The starting design was a 63-residue helical minibinder, modelled against a Uma2 family endonuclease from Chloroflexota. It lay across one of the target's strands and reached over to the N-terminal helix. All the structures and outcomes here came from computation, and none was checked at the bench.

Target sequence: MFEQFLRADELGIRMEIVGGMPMWEASPVRRHQRAVDRIRASLRPAPNADEGCGCVHLADVYVAFPDGSLKRPDISIFCREPDEDDEAITLLPEAVIEVISRGYEAKDLEIGPRFYLSQGIRDVVVFDPHTLMVLHLTPTSAERLVSPVDITLACGCACRV

Starting binder: MLTEEEIEALGDYGAEDFKSSQAFEDYLRDDLGVSSADIRRIFLHMGRNLPKYVELIIENFLR

Folding the sequences together gives this model.
Amino acid sequence: MFEQFLRADELGIRMEIVGGMPMWEASPVRRHQRAVDRIRASLRPAPNADEGCGCVHLADVYVAFPDGSLKRPDISIFCREPDEDDEAITLLPEAVIEVISRGYEAKDLEIGPRFYLSQGIRDVVVFDPHTLMVLHLTPTSAERLVSPVDITLACGCACRV
Amino acid sequence: MLTEEEIEALGDYGAEDFKSSQAFEDYLRDDLGVSSADIRRIFLHMGRNLPKYVELIIENFLR
Repeated sequence: MFEQFLRADELGIRMEIVGGMPMWEASPVRRHQRAVDRIRASLRPAPNADEGCGCVHLADVYVAFPDGSLKRPDISIFCREPDEDDEAITLLPEAVIEVISRGYEAKDLEIGPRFYLSQGIRDVVVFDPHTLMVLHLTPTSAERLVSPVDITLACGCACRV
Repeated sequence: MLTEEEIEALGDYGAEDFKSSQAFEDYLRDDLGVSSADIRRIFLHMGRNLPKYVELIIENFLR
């Protein structure tokens, strides 16, 4: 039940559902939140974009997927305005950026992000603030990069990770 | 192959004793040698009984 997830969140517990399986962890620390804020503040039109980056970026919103999965990306980028109700967003993000919490493993850098690609999201970026490693996944590529780095997203936005 | 009783007992243990699902999965794989298929069965069982397991996880964090 989504209401129980919101209650868990108030208590500092982040919960998700992926393929019918629950995932849980302690909510992220302030260093993680500062990285999220910094990346969001860097969003701008990509080089050679004719127009501004006309997408909305939201932190920590729940996104519900057609397969019943419920994810809470650190940053979700929508190039259509999502509804403002209390429920999880059902609009597919154009891009997702995840900032890894302290102490998580390299395998979390591959399995979780590939879920987003499987749902049709065009860009998935994973940033580890402890190692400065950046993983940028698209349907056609997987790049390992070192922060700080500029990332160009298919939606026409760019950010500095 | 784990029995249904073992699946439930391990799901209960994971929710009651682990602050993250990743740490629980690692424990099952690395310490107990549980197969990937049985690990999936445990997590799917927890998902089918989610109201119970959310409460157990919350109680775990409040201790």

The binder's F18 and S21 hydrogen bonded to W24 on that target strand, with S20 against target E25. From binder helix 3, F43, L44 and M46 covered target G20, M21, P22 and W24. Helix 4 laid L50, V54, I57, I58 and F61 over a largely hydrophobic surface that included target F5, A8, I13, M15 and I17, while binder E55 formed a salt bridge with target R7. Each mutant was built on the running best and compared with it.

R29H made no real difference to predicted binding. Neither the arginine nor the histidine at this helix 2 position kept up any contact with the target, which probably explains the indifference. The starting design remained the running best.

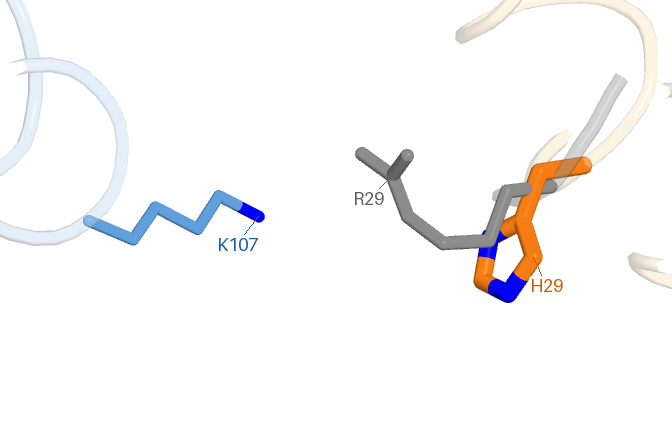
R29H near target K107, with the old side chain in gray, the new one in orange and target residues in blue. These views use one predicted model apiece and draw its polar contacts as dashes; the text follows the consensus of the predictions, so the two can differ.

S21M with G47Y was also neutral in the prediction, and was not kept. At the start of helix 2, M21 still lay against target M23 and W24 and preserved the backbone-to-backbone hydrogen bond with W24, but lost the additional bond that serine had made. In helix 3, G47 had only grazed target G20 and P22, whereas Y47 rested on I17 and G20. Nearby, binder M46 and L50 came away from target P22 as F43 picked it up. Gains and losses may have cancelled.

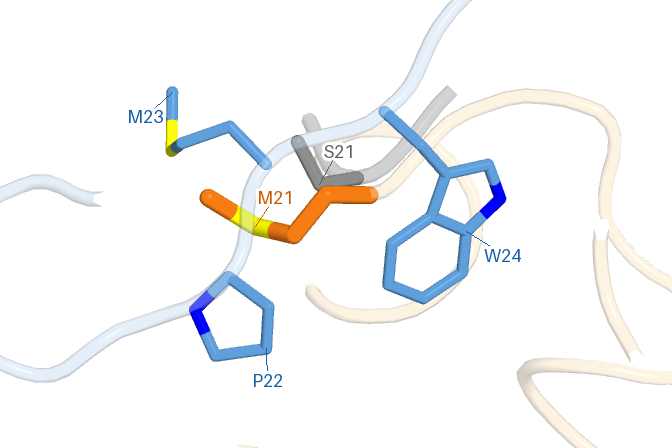
S21M beside target P22, M23 and W24.

P51D with F61V gave a better predicted binder and became the running best. Both sites were in helix 4. D51 made the same backbone hydrogen bond to target Q4 as the proline, and V61 touched target I13 and A26 just as the phenylalanine had. What was new was a backbone-to-backbone hydrogen bond between binder K19 and target A26. The smaller valine may have let the K19 loop settle against the strand, although the two mutations arrived together and neither can take the credit alone.

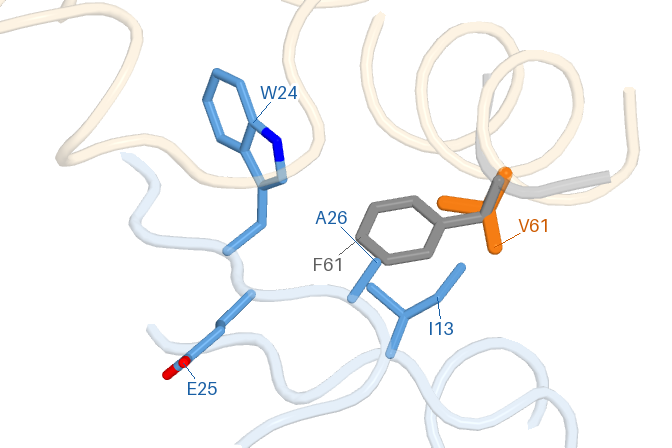
F61V with target I13, W24, E25 and A26.

For M46L with I57Y, the predicted effect was negative, and the pair was dropped. L46 kept methionine's contacts with target P22 and W24. In helix 4, however, I57 had rested on target W24, and Y57 lay against I13 instead. Binder I58 shifted from target I13 to L11, the K19 bond to A26 disappeared, and binder R29 came close to the similarly charged target K107. The bulky tyrosine may have displaced its neighbours, but a contribution from L46 cannot be excluded.

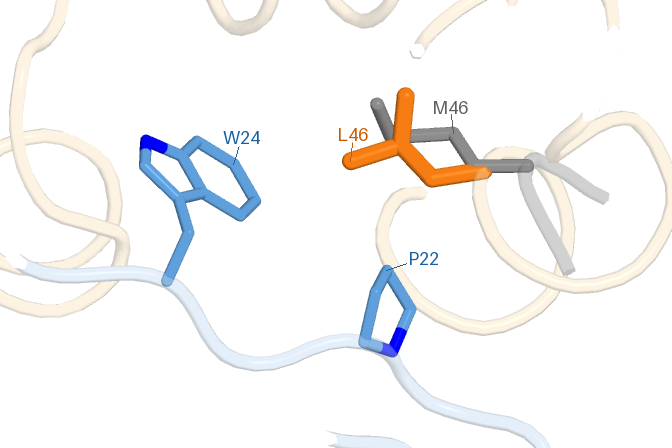
M46L next to target P22 and W24.

L50M left predicted binding essentially unchanged and was not adopted. Both residues, sitting early in helix 4, touched target M1, F5, I17 and P22. A flexible hydrophobic chain of similar size could apparently do leucine's job.

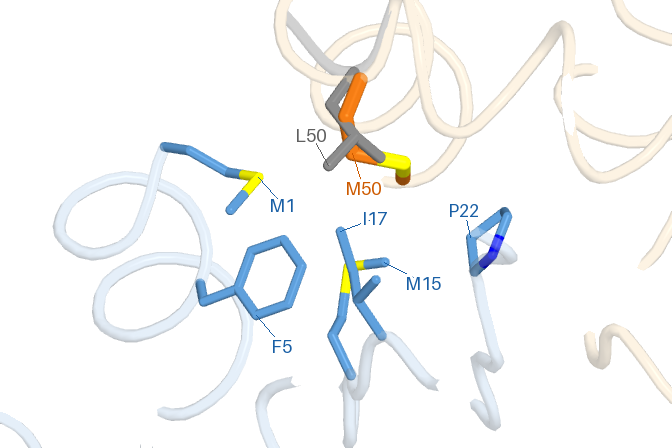
L50M among target M1, F5, M15, I17 and P22.

E25Y had a positive predicted effect and was carried forward. The binder's glutamate in helix 2 had made no lasting contact with the target. Tyrosine reached a patch beyond the strand, lying against target Y104 and L109 and hydrogen bonding to D108. Binder Q22 also settled against Y104, and S36 gained a hydrogen bond to D108. Covering this partly hydrophobic patch probably helped, as may removing a negative charge from the vicinity of D108. The running best now carried E25Y, P51D and F61V.

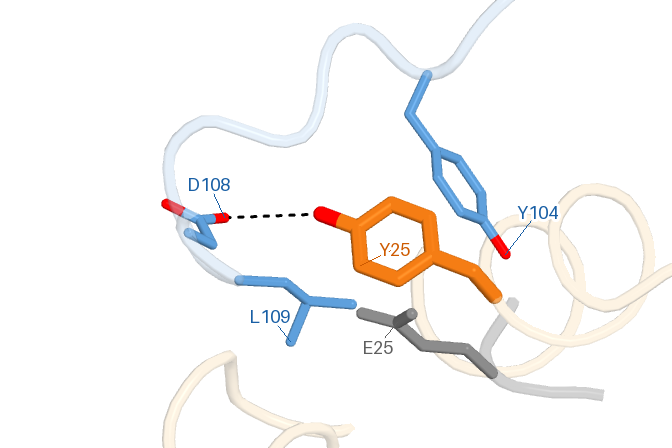
E25Y with target Y104, D108 and L109.

The L50F and V61F mutant was a poorer predicted binder, so it was set aside. F50 retained leucine's contacts with target F5, I17 and P22 and also reached M1 and M15. F61 added target W24 and E25 to the I13 and A26 that valine touched. Despite this wider coverage, the backbone bond from binder K19 to target A26 was lost. That fitted the idea that a ring at position 61 crowds the loop, though F50 may have had its own cost.

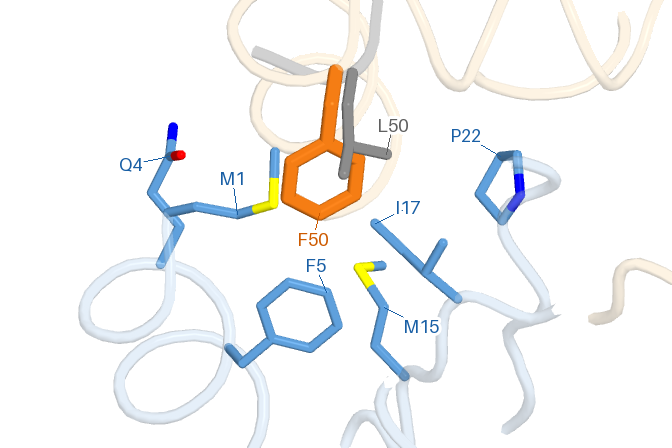
L50F surrounded by target M1, Q4, F5, M15, I17 and P22.

Combining F43W with V61F also had a negative predicted effect, and the running best stood. In helix 3, F43 had been sitting against target M21, M23 and L109. Tryptophan kept M21 and L109, exchanged M23 for P22, and hydrogen bonded to the P22 backbone. F61 touched the same residues as valine, but the K19 bond again went missing. Binder Q22 and F24 also lost their packing against target Y104 and W24, respectively. Either enlarged side chain could have disturbed the fit.

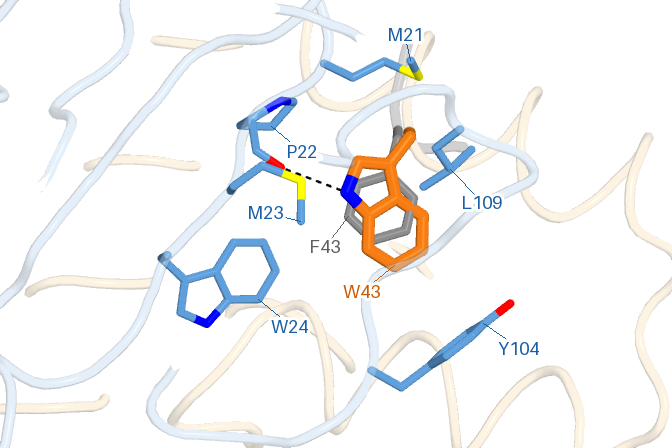
F43W with target M21 through W24, Y104 and L109.

With Q22D, predicted binding stayed about level, and glutamine was retained. In helix 2, Q22 had leaned on target Y104 and hydrogen bonded to its backbone. Aspartate instead formed a salt bridge with target R102, but also sat near the negative D108. Binder Y25 traded target L109 for K107, and S36 let go of D108. The new salt bridge seemed to do no more than offset the repulsion and the lost contacts.

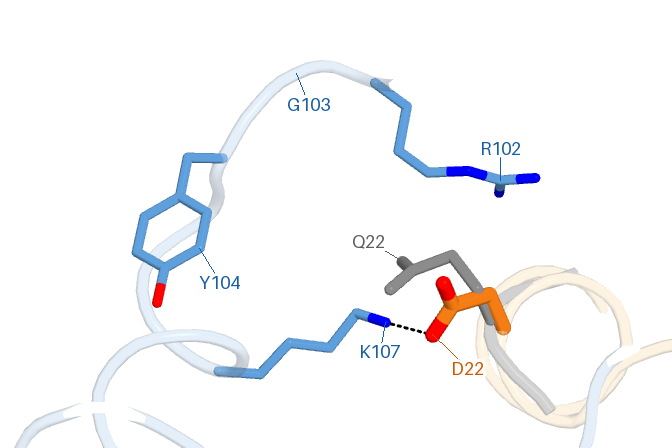
Q22D near target R102, G103, Y104 and K107.

R40F with V61W produced a poorer predicted binder and was discarded. R40 in helix 3 had lain against target M21 and L109, a reminder that arginine's long chain can serve as a packing surface. Phenylalanine reached only M21. W61 kept target I13 and A26, added G12 and hydrogen bonded to the L11 backbone. Meanwhile the K19–A26 and S36–D108 bonds were lost, along with the contact between binder Y25 and target L109. With both regions disturbed, the cost could not be assigned to one mutation.

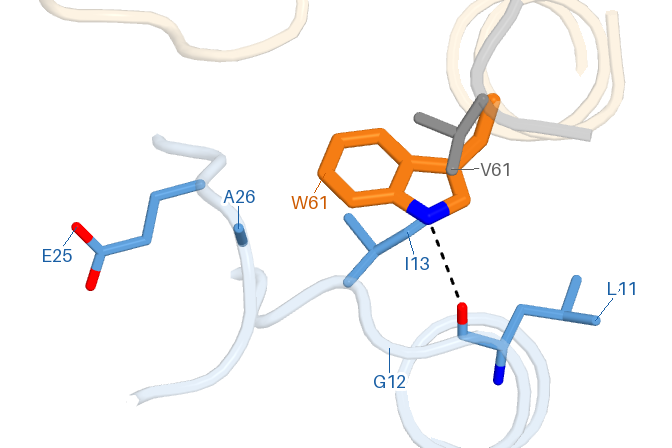
V61W beside target L11, G12, I13, E25 and A26.

The predicted effect of Q22D with F43W was negative, and neither was carried forward. Here D22 touched target Y104 and sat near D108, with no salt bridge to R102. W43 again hydrogen bonded to the target P22 backbone, this time keeping M21 and M23 but losing L109. Binder F24 came off target W24, Y25 came off L109, and S36 lost its bond to D108. Since Q22D alone had been neutral, tryptophan was the likelier cause, perhaps through its bulk, although the two mutations may have interacted.

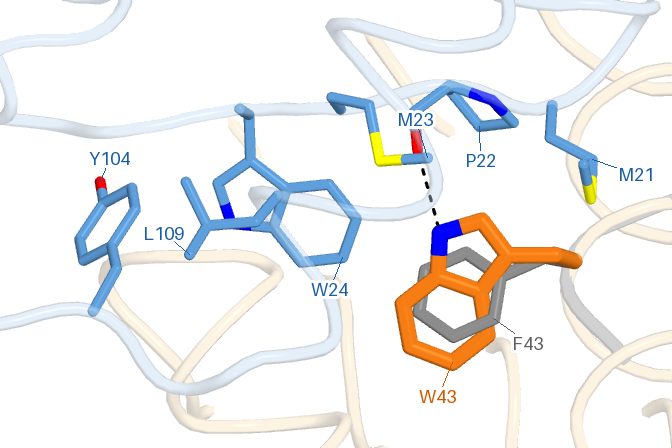
F43W, from the mutant that also carried Q22D, with target M21 through W24, Y104 and L109.

S20I made a far poorer predicted binder and was rejected. Serine had sat against target E25, in the binder loop between K19 and S21, both of which hydrogen bonded to the target strand. The mutant could not be placed reliably on the target, so there were no new contacts to interpret. A branched hydrophobic residue may fit badly in this tight, polar spot. Serine just ahead of a helix also often caps it, so the binder's own local structure may have suffered.

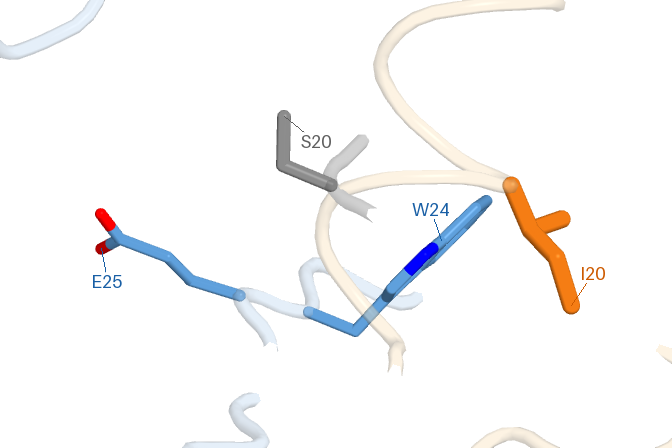
S20I, laid onto the earlier design's pose, next to target W24 and E25.

M46Y with V61W had a negative predicted effect and was not taken further. Y46 touched target P22 and W24, as methionine had. W61 spread onto target L11 and G12 and again bonded to the L11 backbone, and binder Q22 gained contacts with target E105 and A106. Against that, binder I58 lost target I13, F24 lost W24, and the K19 bond to A26 was gone. Every mutant that put a ring back at position 61 had lost that bond, though each also carried a second mutation.

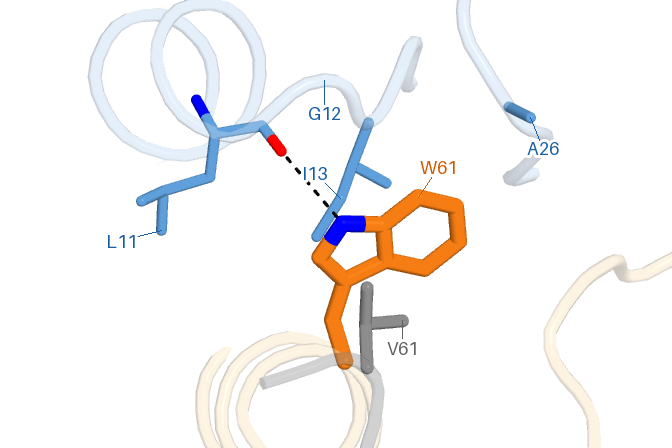
V61W, from the mutant that also carried M46Y, with target L11, G12, I13 and A26.

L44I had no appreciable predicted effect, so leucine stayed. Both isomers lay against target G20 and M21 from helix 3, suggesting that this spot was not sensitive to where the side chain branched.

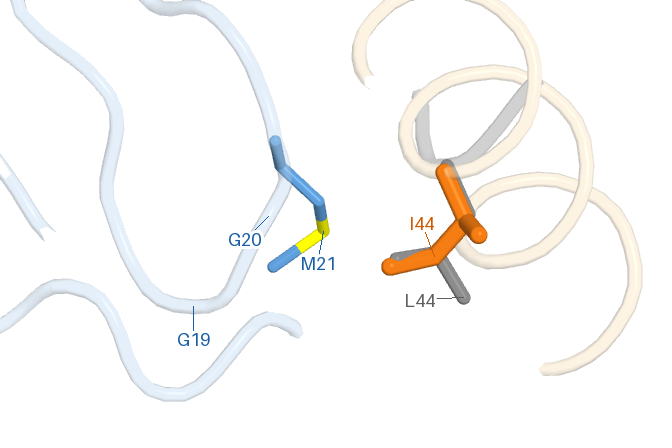
L44I alongside target G19, G20 and M21.

E59A was neither a better nor a poorer predicted binder, and it was not kept. Although this helix 4 position lay next to I58 in the sequence, neither glutamate nor alanine engaged the target, so there was probably little to gain or lose.

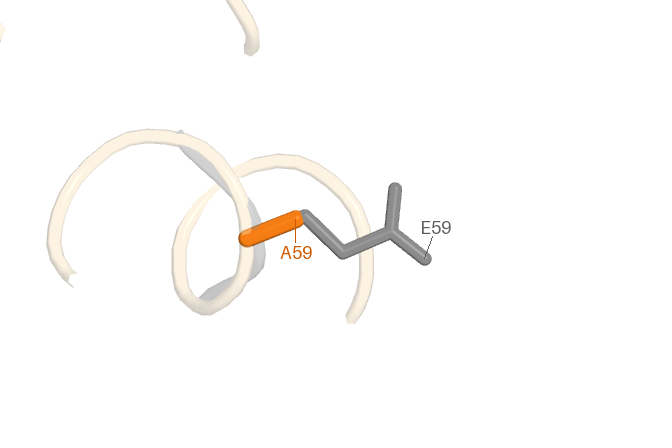
E59A, with no target residue close enough to be drawn.

The predicted effect of F43Y was neutral, leaving the running best in place. Tyrosine made the same contacts as phenylalanine, with target M21, M23 and L109. The site evidently had room for a hydroxyl, whereas both mutants with the larger tryptophan had fared worse.

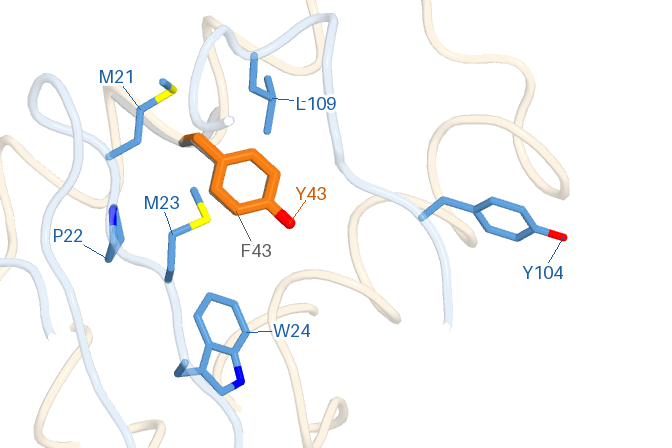
F43Y with target M21 through W24, Y104 and L109.

F18M with Y25M came out about even in predicted binding and was not adopted. Loop residue 18 bonded to target W24 through its backbone, and methionine preserved that. M25 kept target L109 and added A106, but gave up Y104 and the hydrogen bond to D108. The contacts of binder Q22 with the Y104 side chain and of S36 with D108 were weakened or lost too. Unless F18M hid a cost, this suggested that a sizeable uncharged residue at position 25 mattered more than tyrosine's hydroxyl.

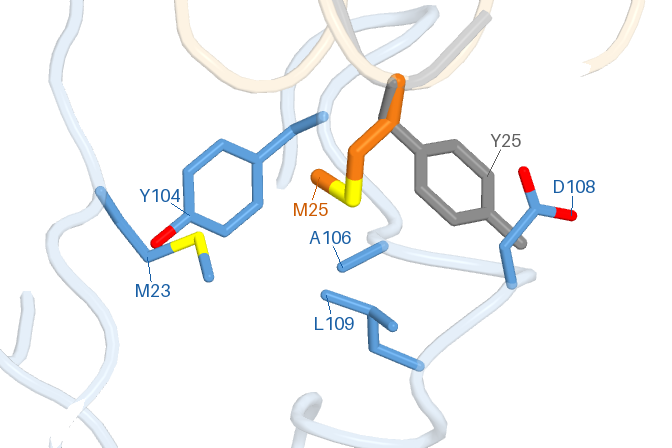
Y25M with target M23, Y104, A106, D108 and L109.

The best design overall was therefore the one carrying E25Y, P51D and F61V. It was a far better predicted binder than the starting design, and its interface was modelled with confidence.

Final binder: MLTEEEIEALGDYGAEDFKSSQAFYDYLRDDLGVSSADIRRIFLHMGRNLDKYVELIIENVLR

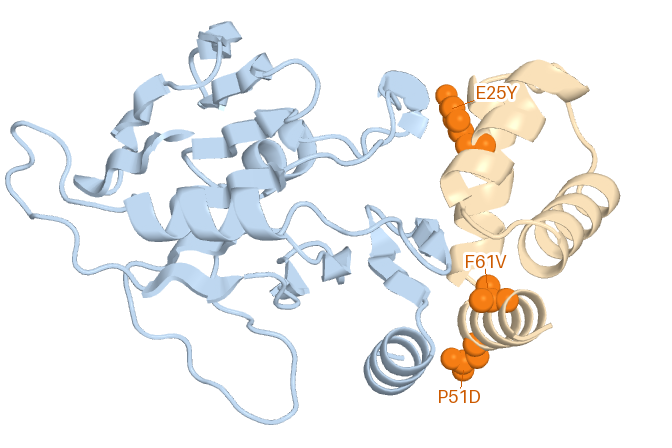
The whole final complex, with the target in pale blue, the binder in pale orange and the side chains that differ from the start as orange spheres.

For this target, the predictions favored a binder whose residues 18 to 21 hydrogen bond along the strand at target W24 and A26, with the small, polar serine kept at position 20. Around that anchor they favored hydrophobic cover: phenylalanine or tyrosine at binder 43 over target M21 and M23, leucine or isoleucine at 44, and leucine or methionine at 50 over F5, I17 and P22. The best design also kept binder M46 and I57 against target W24, V54 and I58 against the N-terminal helix and neighbouring strand, and E55 paired with R7. Compact valine was preferred at 61, in a background with D51. At binder 25, tyrosine, and apparently methionine, suited the patch around target L109 better than glutamate.

The clearest thing to avoid was isoleucine at binder 20. Tryptophan at 43 and aromatic residues at 61 were repeatedly disfavored, and rings at 40, 46, 50 and 57 each appeared in a poorer predicted binder, though all of these were tried only in pairs. Extra contacts from a bigger side chain were no guarantee of better predicted binding, especially when the backbone bond to target A26 was lost.